The target is a DUF2934 domain-containing protein from Bradyrhizobium.

Target sequence: MQSAFIDHLSGLRRLEHQLRLARRAAALITDQATAKRLEEFAGEISLRVCRLKLESLEHETRRRAYELWERAARPHGRDAEFWLRAEREVVDQAKLGSCGG

Starting nanobody, numbered sequentially like the target: QVQLVESGGGLVQAGGSLRLSCAASGSLSRFNDVGWYRQAPGKQRELVAAIYTGGRLYYADSVKGRFTLSRDNAKNTVYLQMNSLKPEDTAVYYCNVYVGSEYWGQGTQVTVSS

The predicted pose of the binder on its target:
Amino acid sequence: MQSAFIDHLSGLRRLEHQLRLARRAAALITDQATAKRLEEFAGEISLRVCRLKLESLEHETRRRAYELWERAARPHGRDAEFWLRAEREVVDQAKLGSCGG
Amino acid sequence: QVQLVESGGGLVQAGGSLRLSCAASGSLSRFNDVGWYRQAPGKQRELVAAIYTGGRLYYADSVKGRFTLSRDNAKNTVYLQMNSLKPEDTAVYYCNVYVGSEYWGQGTQVTVSS
Repeated sequence: MQSAFIDHLSGLRRLEHQLRLARRAAALITDQATAKRLEEFAGEISLRVCRLKLESLEHETRRRAYELWERAARPHGRDAEFWLRAEREVVDQAKLGSCGG
Repeated sequence: QVQLVESGGGLVQAGGSLRLSCAASGSLSRFNDVGWYRQAPGKQRELVAAIYTGGRLYYADSVKGRFTLSRDNAKNTVYLQMNSLKPEDTAVYYCNVYVGSEYWGQGTQVTVSS
């Protein structure tokens, strides 16, 4: 479990670095067509970064949803509600509230 | 700060359609997530549709194929299209969002006559 999580984080760091470089390059380029392509590329990387961060939290969200469900006396048919509550806590703690879209 | 206003409820015959809207005000331009709950008299409130962070959709089995959830981030508005309505869909419908904190609308009544 820890290996897949660590691999996910290293890929995330690579994409974040690429994002910073793409934004910096776009700000320095005077050719409008090239700058626009770099901004589009940066946008694509930003969305991938956001999705990877959300994916890295799925296991924590599932674990938390199970805890909340147990505390509520294991009610029938409410799994999605407990997922929603759990995801809010996990995403808020990771400061990913701007990640959806 | 953030105010949620539901609209679009009313009385409709079985088989009919309604579109609920949930509009947010304030400086918040985007929700982390959105849920539509409903509560019939004497019953527990239940989640019927949701948009999770990242865009994944959920529908309760009782509404799948009949309800469609969407949002317009530019208008800070969420919609619940309800088709093929049944008397058992009669309830007060609430939108519920999270943006650093949880917010609830005051609810909109949907009544489906047989």

All structures and outcomes here are computed rather than measured, so real binding may differ.

Q: Binder N32, in CDR1, rests against target G97. Does N to W at position 32 push affinity up or down?

A: Down, the prediction says. Tryptophan finds no steady partner, and binder T53 loses contact with target V91. The large ring probably fits poorly here.

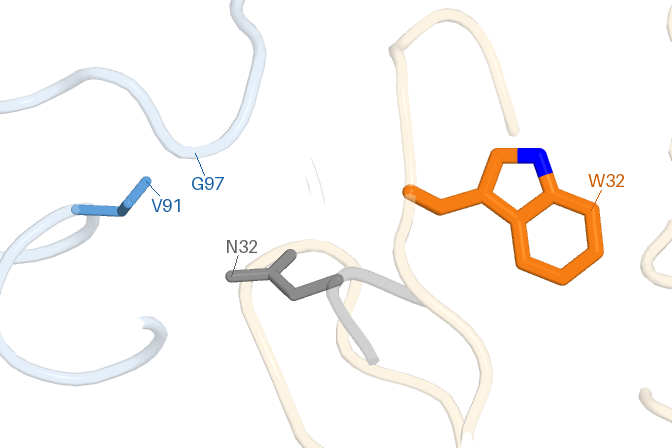
N to W at position 32, with the old side chain gray, the new one orange, and target V91 and G97 blue. The close-ups each come from a single predicted structure, whose polar contacts are dashed; the text goes by what most predictions agree on, which may be fewer bonds.

Q: Binder Y98, in CDR3, lies against target R88 and D92 and hydrogen-bonds to D92. Does Y to R at position 98 reduce affinity?

A: Yes, predicted affinity falls sharply, and no reliable complex emerges. Arginine could pair with D92, but repulsion from R88 may outweigh that.

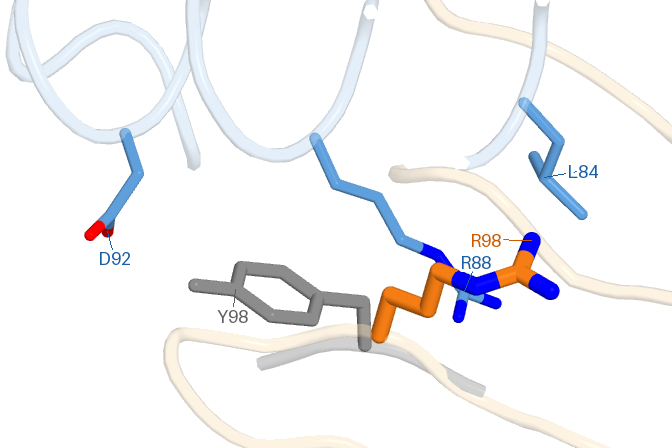
Y to R at position 98, overlaid on the earlier pose beside target L84, R88 and D92.

Q: Binder R30, in CDR1, hydrogen-bonds to the backbone of target S98, while binder Y98 meets target R88 and D92. Would ordering R to F at position 30 with Y to L at position 98 give me a better binder?

A: No, a much worse one is expected. Its placement is uncertain. Both substitutions remove hydrogen-bonding groups, and neither can be blamed alone.

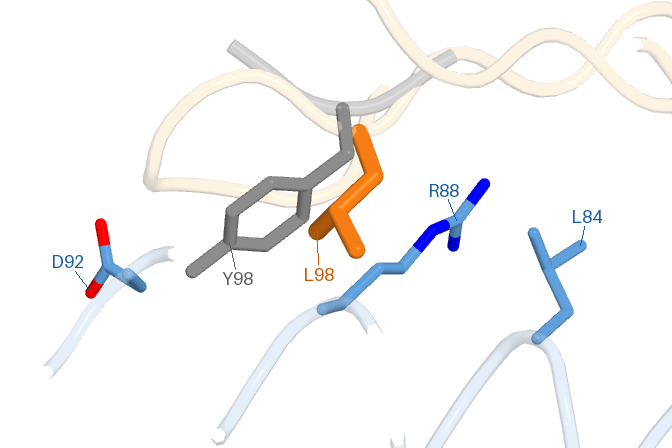
Y to L at position 98, overlaid on the earlier pose beside target L84, R88 and D92.

Q: Binder E102, in CDR3, forms a salt bridge with target R88. Which way does E to N at position 102 move affinity?

A: Far down, as modelled, leaving no dependable pose. Shorter, neutral asparagine cannot balance the arginine's charge, which suggests the salt bridge is an anchor.

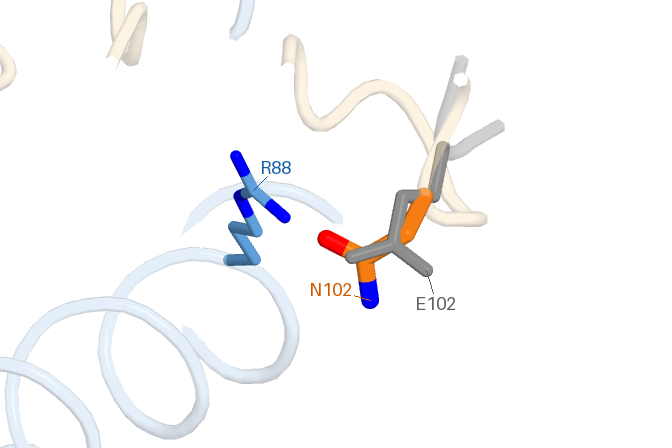
E to N at position 102, overlaid on the earlier pose beside target R88.

Q: Binder Y58, in CDR2, touches target A80, and binder Y98 covers target R88 and D92. Does Y to R at position 58 with Y to G at position 98 weaken binding?

A: Yes, computed binding is far weaker, with no convincing arrangement of the chains. Losing the ring at 98 is a plausible cause, though this design does not isolate it.

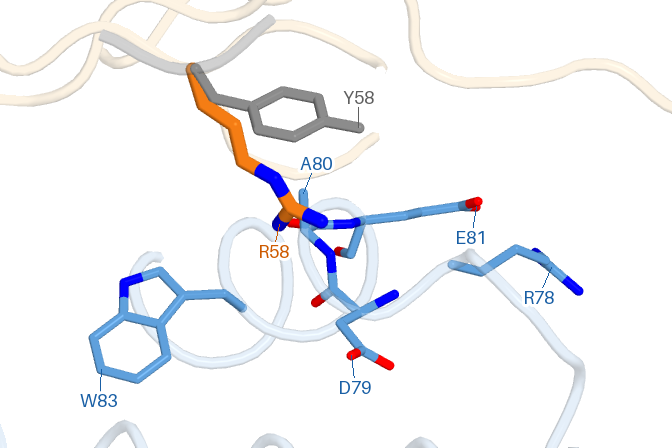
Y to R at position 58, overlaid on the earlier pose beside target R78, D79, A80, E81 and W83.

Q: Binder D33, in CDR1, touches target L84 and forms a salt bridge with R88, but sits near the negative E87. Binder Y58 touches target A80. Would D to S at position 33 with Y to R at position 58 make a better binder?

A: Yes, a better one is predicted, and it becomes the working design. S33 hydrogen-bonds to target R88 through both backbone and side chain, while binder R58 only grazes A80. The pose shifts: binder S29 bonds to the backbone of target C99, and binder F31 meets target C50 and C99. Binder N32 and Y37 lose their packing against target G97 and E81, respectively. Relieving repulsion from E87 may help, though the substitutions arrive together.

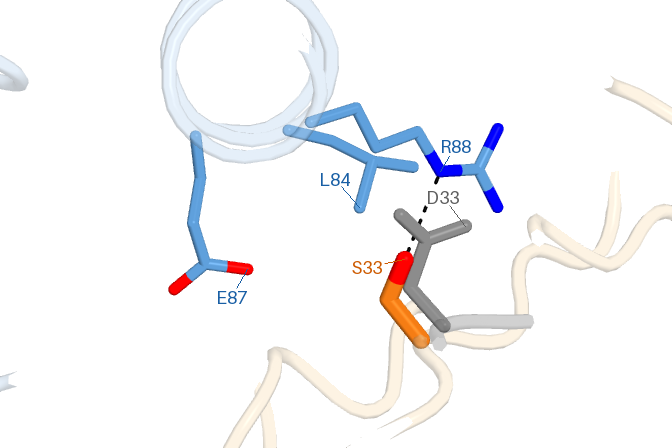
D to S at position 33, with target L84, E87 and R88.

Q: Binder S33 now hydrogen-bonds to target R88. Does S to F at position 33 raise or lower affinity?

A: It lowers predicted affinity greatly, and the contacts become uncertain. Phenylalanine lacks the hydroxyl and probably crowds the target helix.

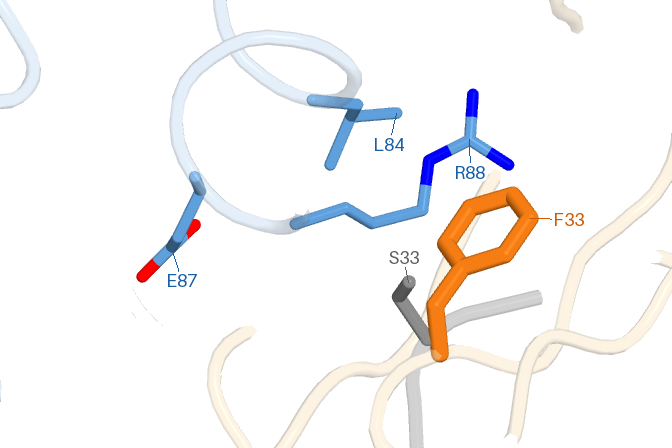
S to F at position 33, with target L84, E87 and R88.

Q: Binder N32 bonds to the backbone of target G97. Binder Y52, in CDR2, bonds to the backbone of target A80 and lies against W83, L84 and E87. Does N to R at position 32 with Y to W at position 52 reduce affinity?

A: Yes, a large drop is expected, with no trustworthy pose. Either larger side chain might be hard to accommodate.

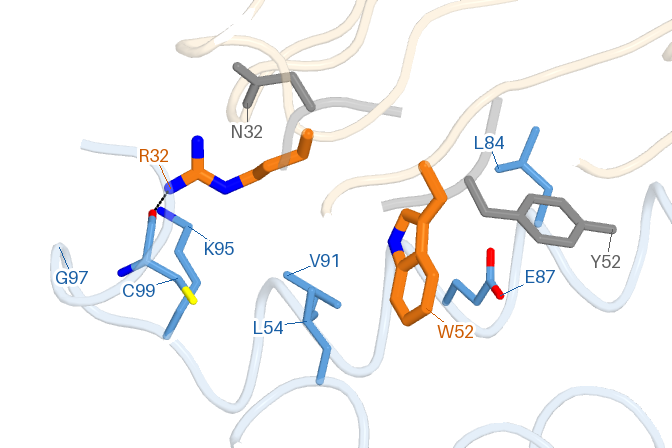
Y to W at position 52 and N to R at position 32, with target residues including L84, E87 and G97.

Q: Binder Y98 still leans on target R88 and D92. Would ordering Y to K at position 98 improve on the working design?

A: No, the predicted binder is far worse and cannot be placed reliably. As with arginine, trading a ring for a positive charge beside R88 seems unfavorable.

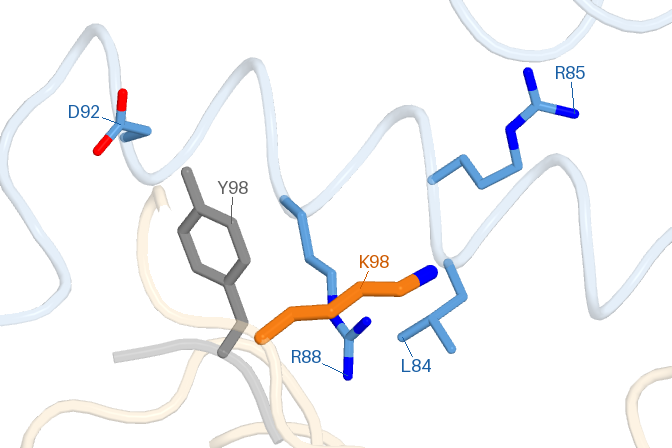
Y to K at position 98, overlaid on the earlier pose beside target L84, R85, R88 and D92.

Q: Binder Y52 contacts target A80, W83, L84 and E87, and binder Y98 contacts target R88 and D92. Does Y to L at position 52 with Y to F at position 98 push affinity up or down?

A: Neither direction, the prediction suggests, so the working design stays. Both replacements keep the packing, although the hydrogen bond to A80 goes. Binder R56 gains a salt bridge with target E58, and binder A50 and R58 meet target L84 and A80, respectively. Both hydroxyls appear dispensable, perhaps because these new contacts compensate.

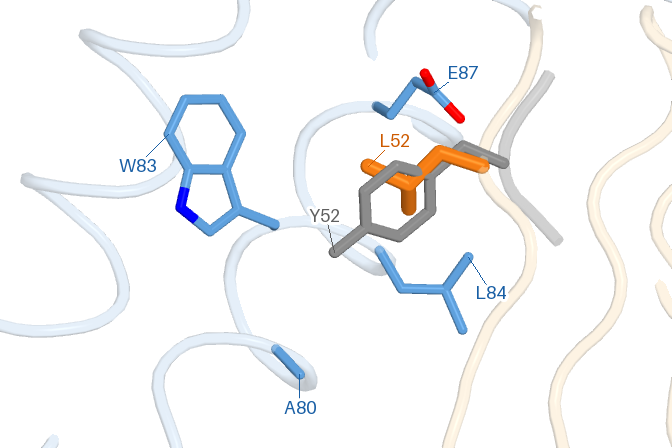
Y to L at position 52, with target A80, W83, L84 and E87.

Q: Binder S33 hydrogen-bonds to target R88. Does S to D at position 33, restoring the starting residue, reduce affinity?

A: Yes, modelled affinity drops steeply, and no clear pose remains. Repulsion from target E87 is a likely reason. Since binder R58 is still present, the earlier gain appears to depend on serine.

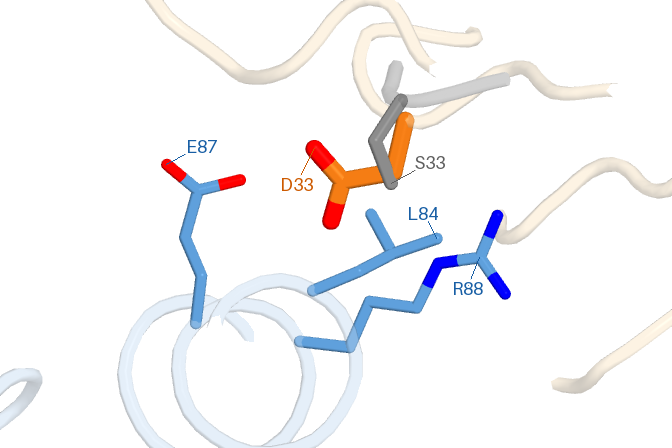
S to D at position 33, overlaid on the earlier pose beside target L84, E87 and R88.

Q: Binder T53, in CDR2, touches target L54, E87 and V91, bonding to E87 through backbone and side chain. Would T to I at position 53 give me a better binder?

A: Yes, by prediction, and it joins the working design. I53 gives up the side-chain bond but stays against target L54 and E87, while its backbone bonds to R51 and E87. Binder R30 gains a salt bridge with target E44 and contact with target L47. Binder F31 reaches target V91, and binder Y52 leaves E87. A more hydrophobic side chain plausibly suits the neighboring leucine.

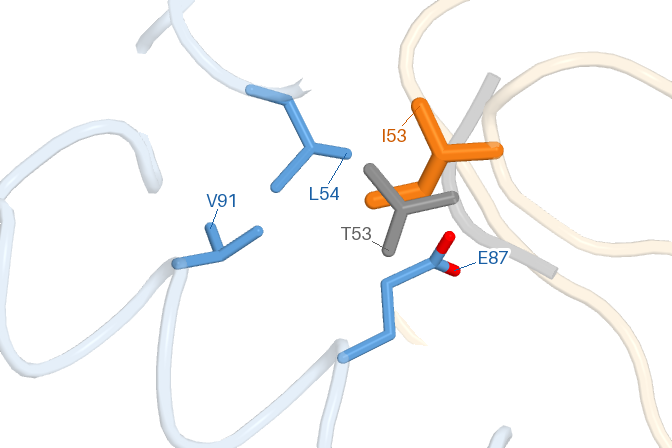
T to I at position 53, with target L54, E87 and V91.

Q: Binder Y52 bonds to the backbone of target A80 and touches W83 and L84. Binder N96, in CDR3, hydrogen-bonds to target R88. Where does Y to F at position 52 with N to L at position 96 send affinity?

A: Far down, as computed, without a credible pose. Position 52 has already tolerated losing its hydroxyl, so suspicion falls on position 96, though it is not tested alone.

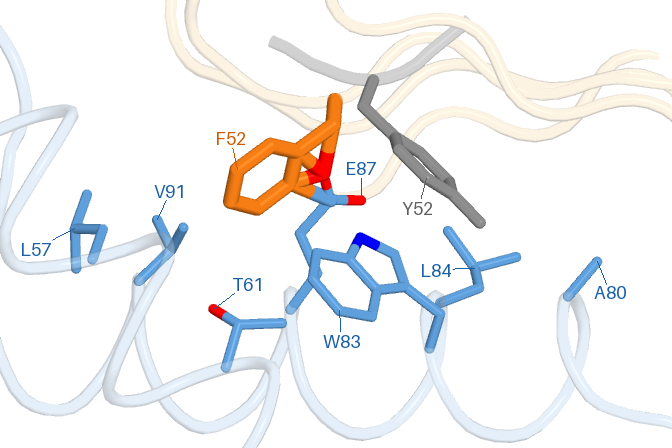
Y to F at position 52, with target residues including A80, W83, L84 and E87.

Q: Binder G54, in CDR2, scarcely reaches target R51 and E87. Does G to L at position 54 reduce affinity?

A: No, predicted affinity increases, and the substitution is kept. The new leucine settles against target R51, L54 and E55, probably filling space that glycine leaves empty. Binder I53 meets target V91, while binder Y98 touches target G97 and binder G100 forms a backbone hydrogen bond with it. Binder S29, R30 and F31 lose their respective links to target C99, E44 and V91.

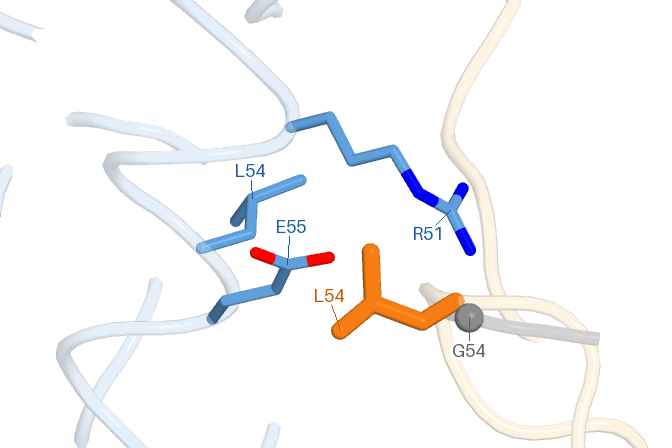
G to L at position 54, with target R51, L54 and E55.

Q: Binder Y59, in CDR2, only brushes target A80, as binder V99, in CDR3, does target G97 and S98. Would ordering Y to N at position 59 with V to L at position 99 give me a better binder?

A: No, an equivalent one is expected, and neither substitution is kept. Both new residues remain at the fringe, which may explain the indifference.

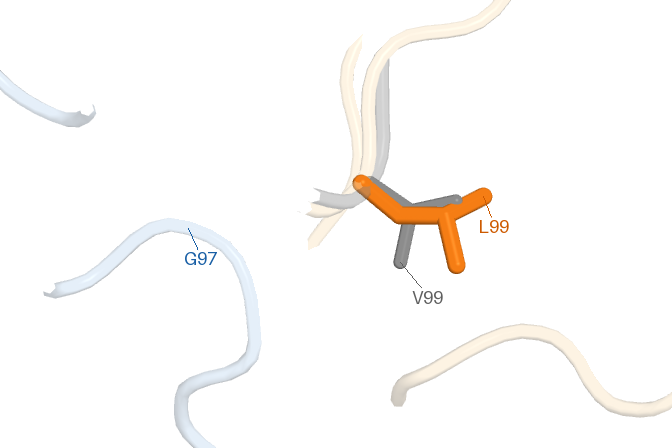
V to L at position 99, with target G97.

Q: Binder Y52 still bonds to target A80 and rests on W83 and L84. Does Y to M at position 52 push affinity up or down?

A: Neither, it seems from the prediction, so tyrosine stays. Methionine loses the bond but covers target W83, L84 and E87. Binder A50 gains contact with L84, and binder R58 with A80 and W83. Extra packing may offset the missing bond.

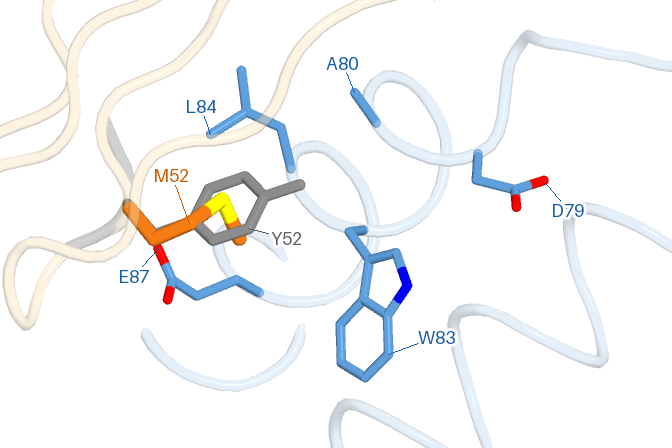
Y to M at position 52, with target D79, A80, W83, L84 and E87.

Q: Binder F31, in CDR1, nestles against target L47, C50, R51 and L54. Does F to L at position 31 reduce affinity?

A: Yes, computed affinity decreases, so phenylalanine stays. Leucine keeps target L47 and C50 but trades R51 and L54 for L96 and C99, bonding to the C99 backbone. Binder R30 and Y98 change partners, and binder D61 loses target G77. The broader ring probably fits this helix better.

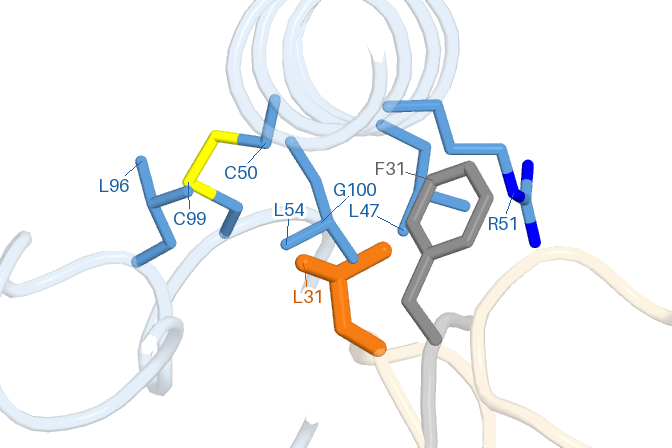
F to L at position 31, with target residues including L47, C50, R51, L54 and C99.

The best design carries D to S at position 33, T to I at position 53, G to L at position 54 and Y to R at position 58. It is predicted to bind far better than the starting nanobody, with a confidently modelled interface.

Final sequence: QVQLVESGGGLVQAGGSLRLSCAASGSLSRFNSVGWYRQAPGKQRELVAAIYILGRLRYADSVKGRFTLSRDNAKNTVYLQMNSLKPEDTAVYYCNVYVGSEYWGQGTQVTVSS

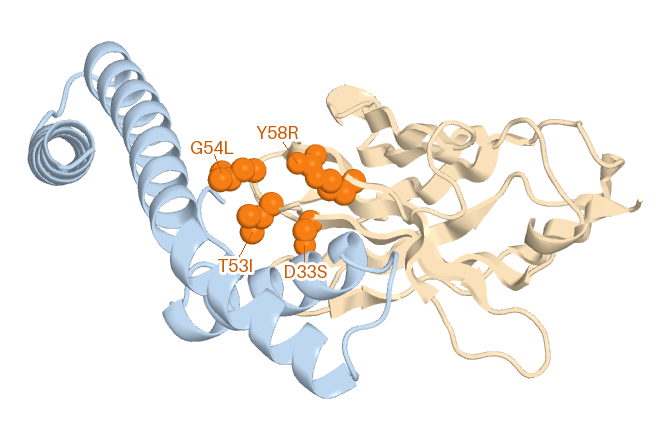
The final complex, with the target pale blue, the binder pale orange and the substituted side chains as orange spheres.

The predictions favor a binder that surrounds target R88: a small, neutral hydrogen-bonding residue at 33, an acid at 102, an aromatic ring at 98 and probably asparagine at 96. Against the target helix spanning L47 to E55, they favor hydrophobic side chains, namely binder F31, I53 and L54. Binder position 52 covers target W83 and L84, where tyrosine, methionine and apparently leucine serve alike. Positions 59 and 99 seem to matter little, and R58 has no demonstrated benefit of its own.

The predictions argue against an acid or a bulky ring at binder position 33, a positive charge at 98, tryptophan at 32, shrinking F31 to leucine, and giving up the salt bridge from binder E102 to target R88.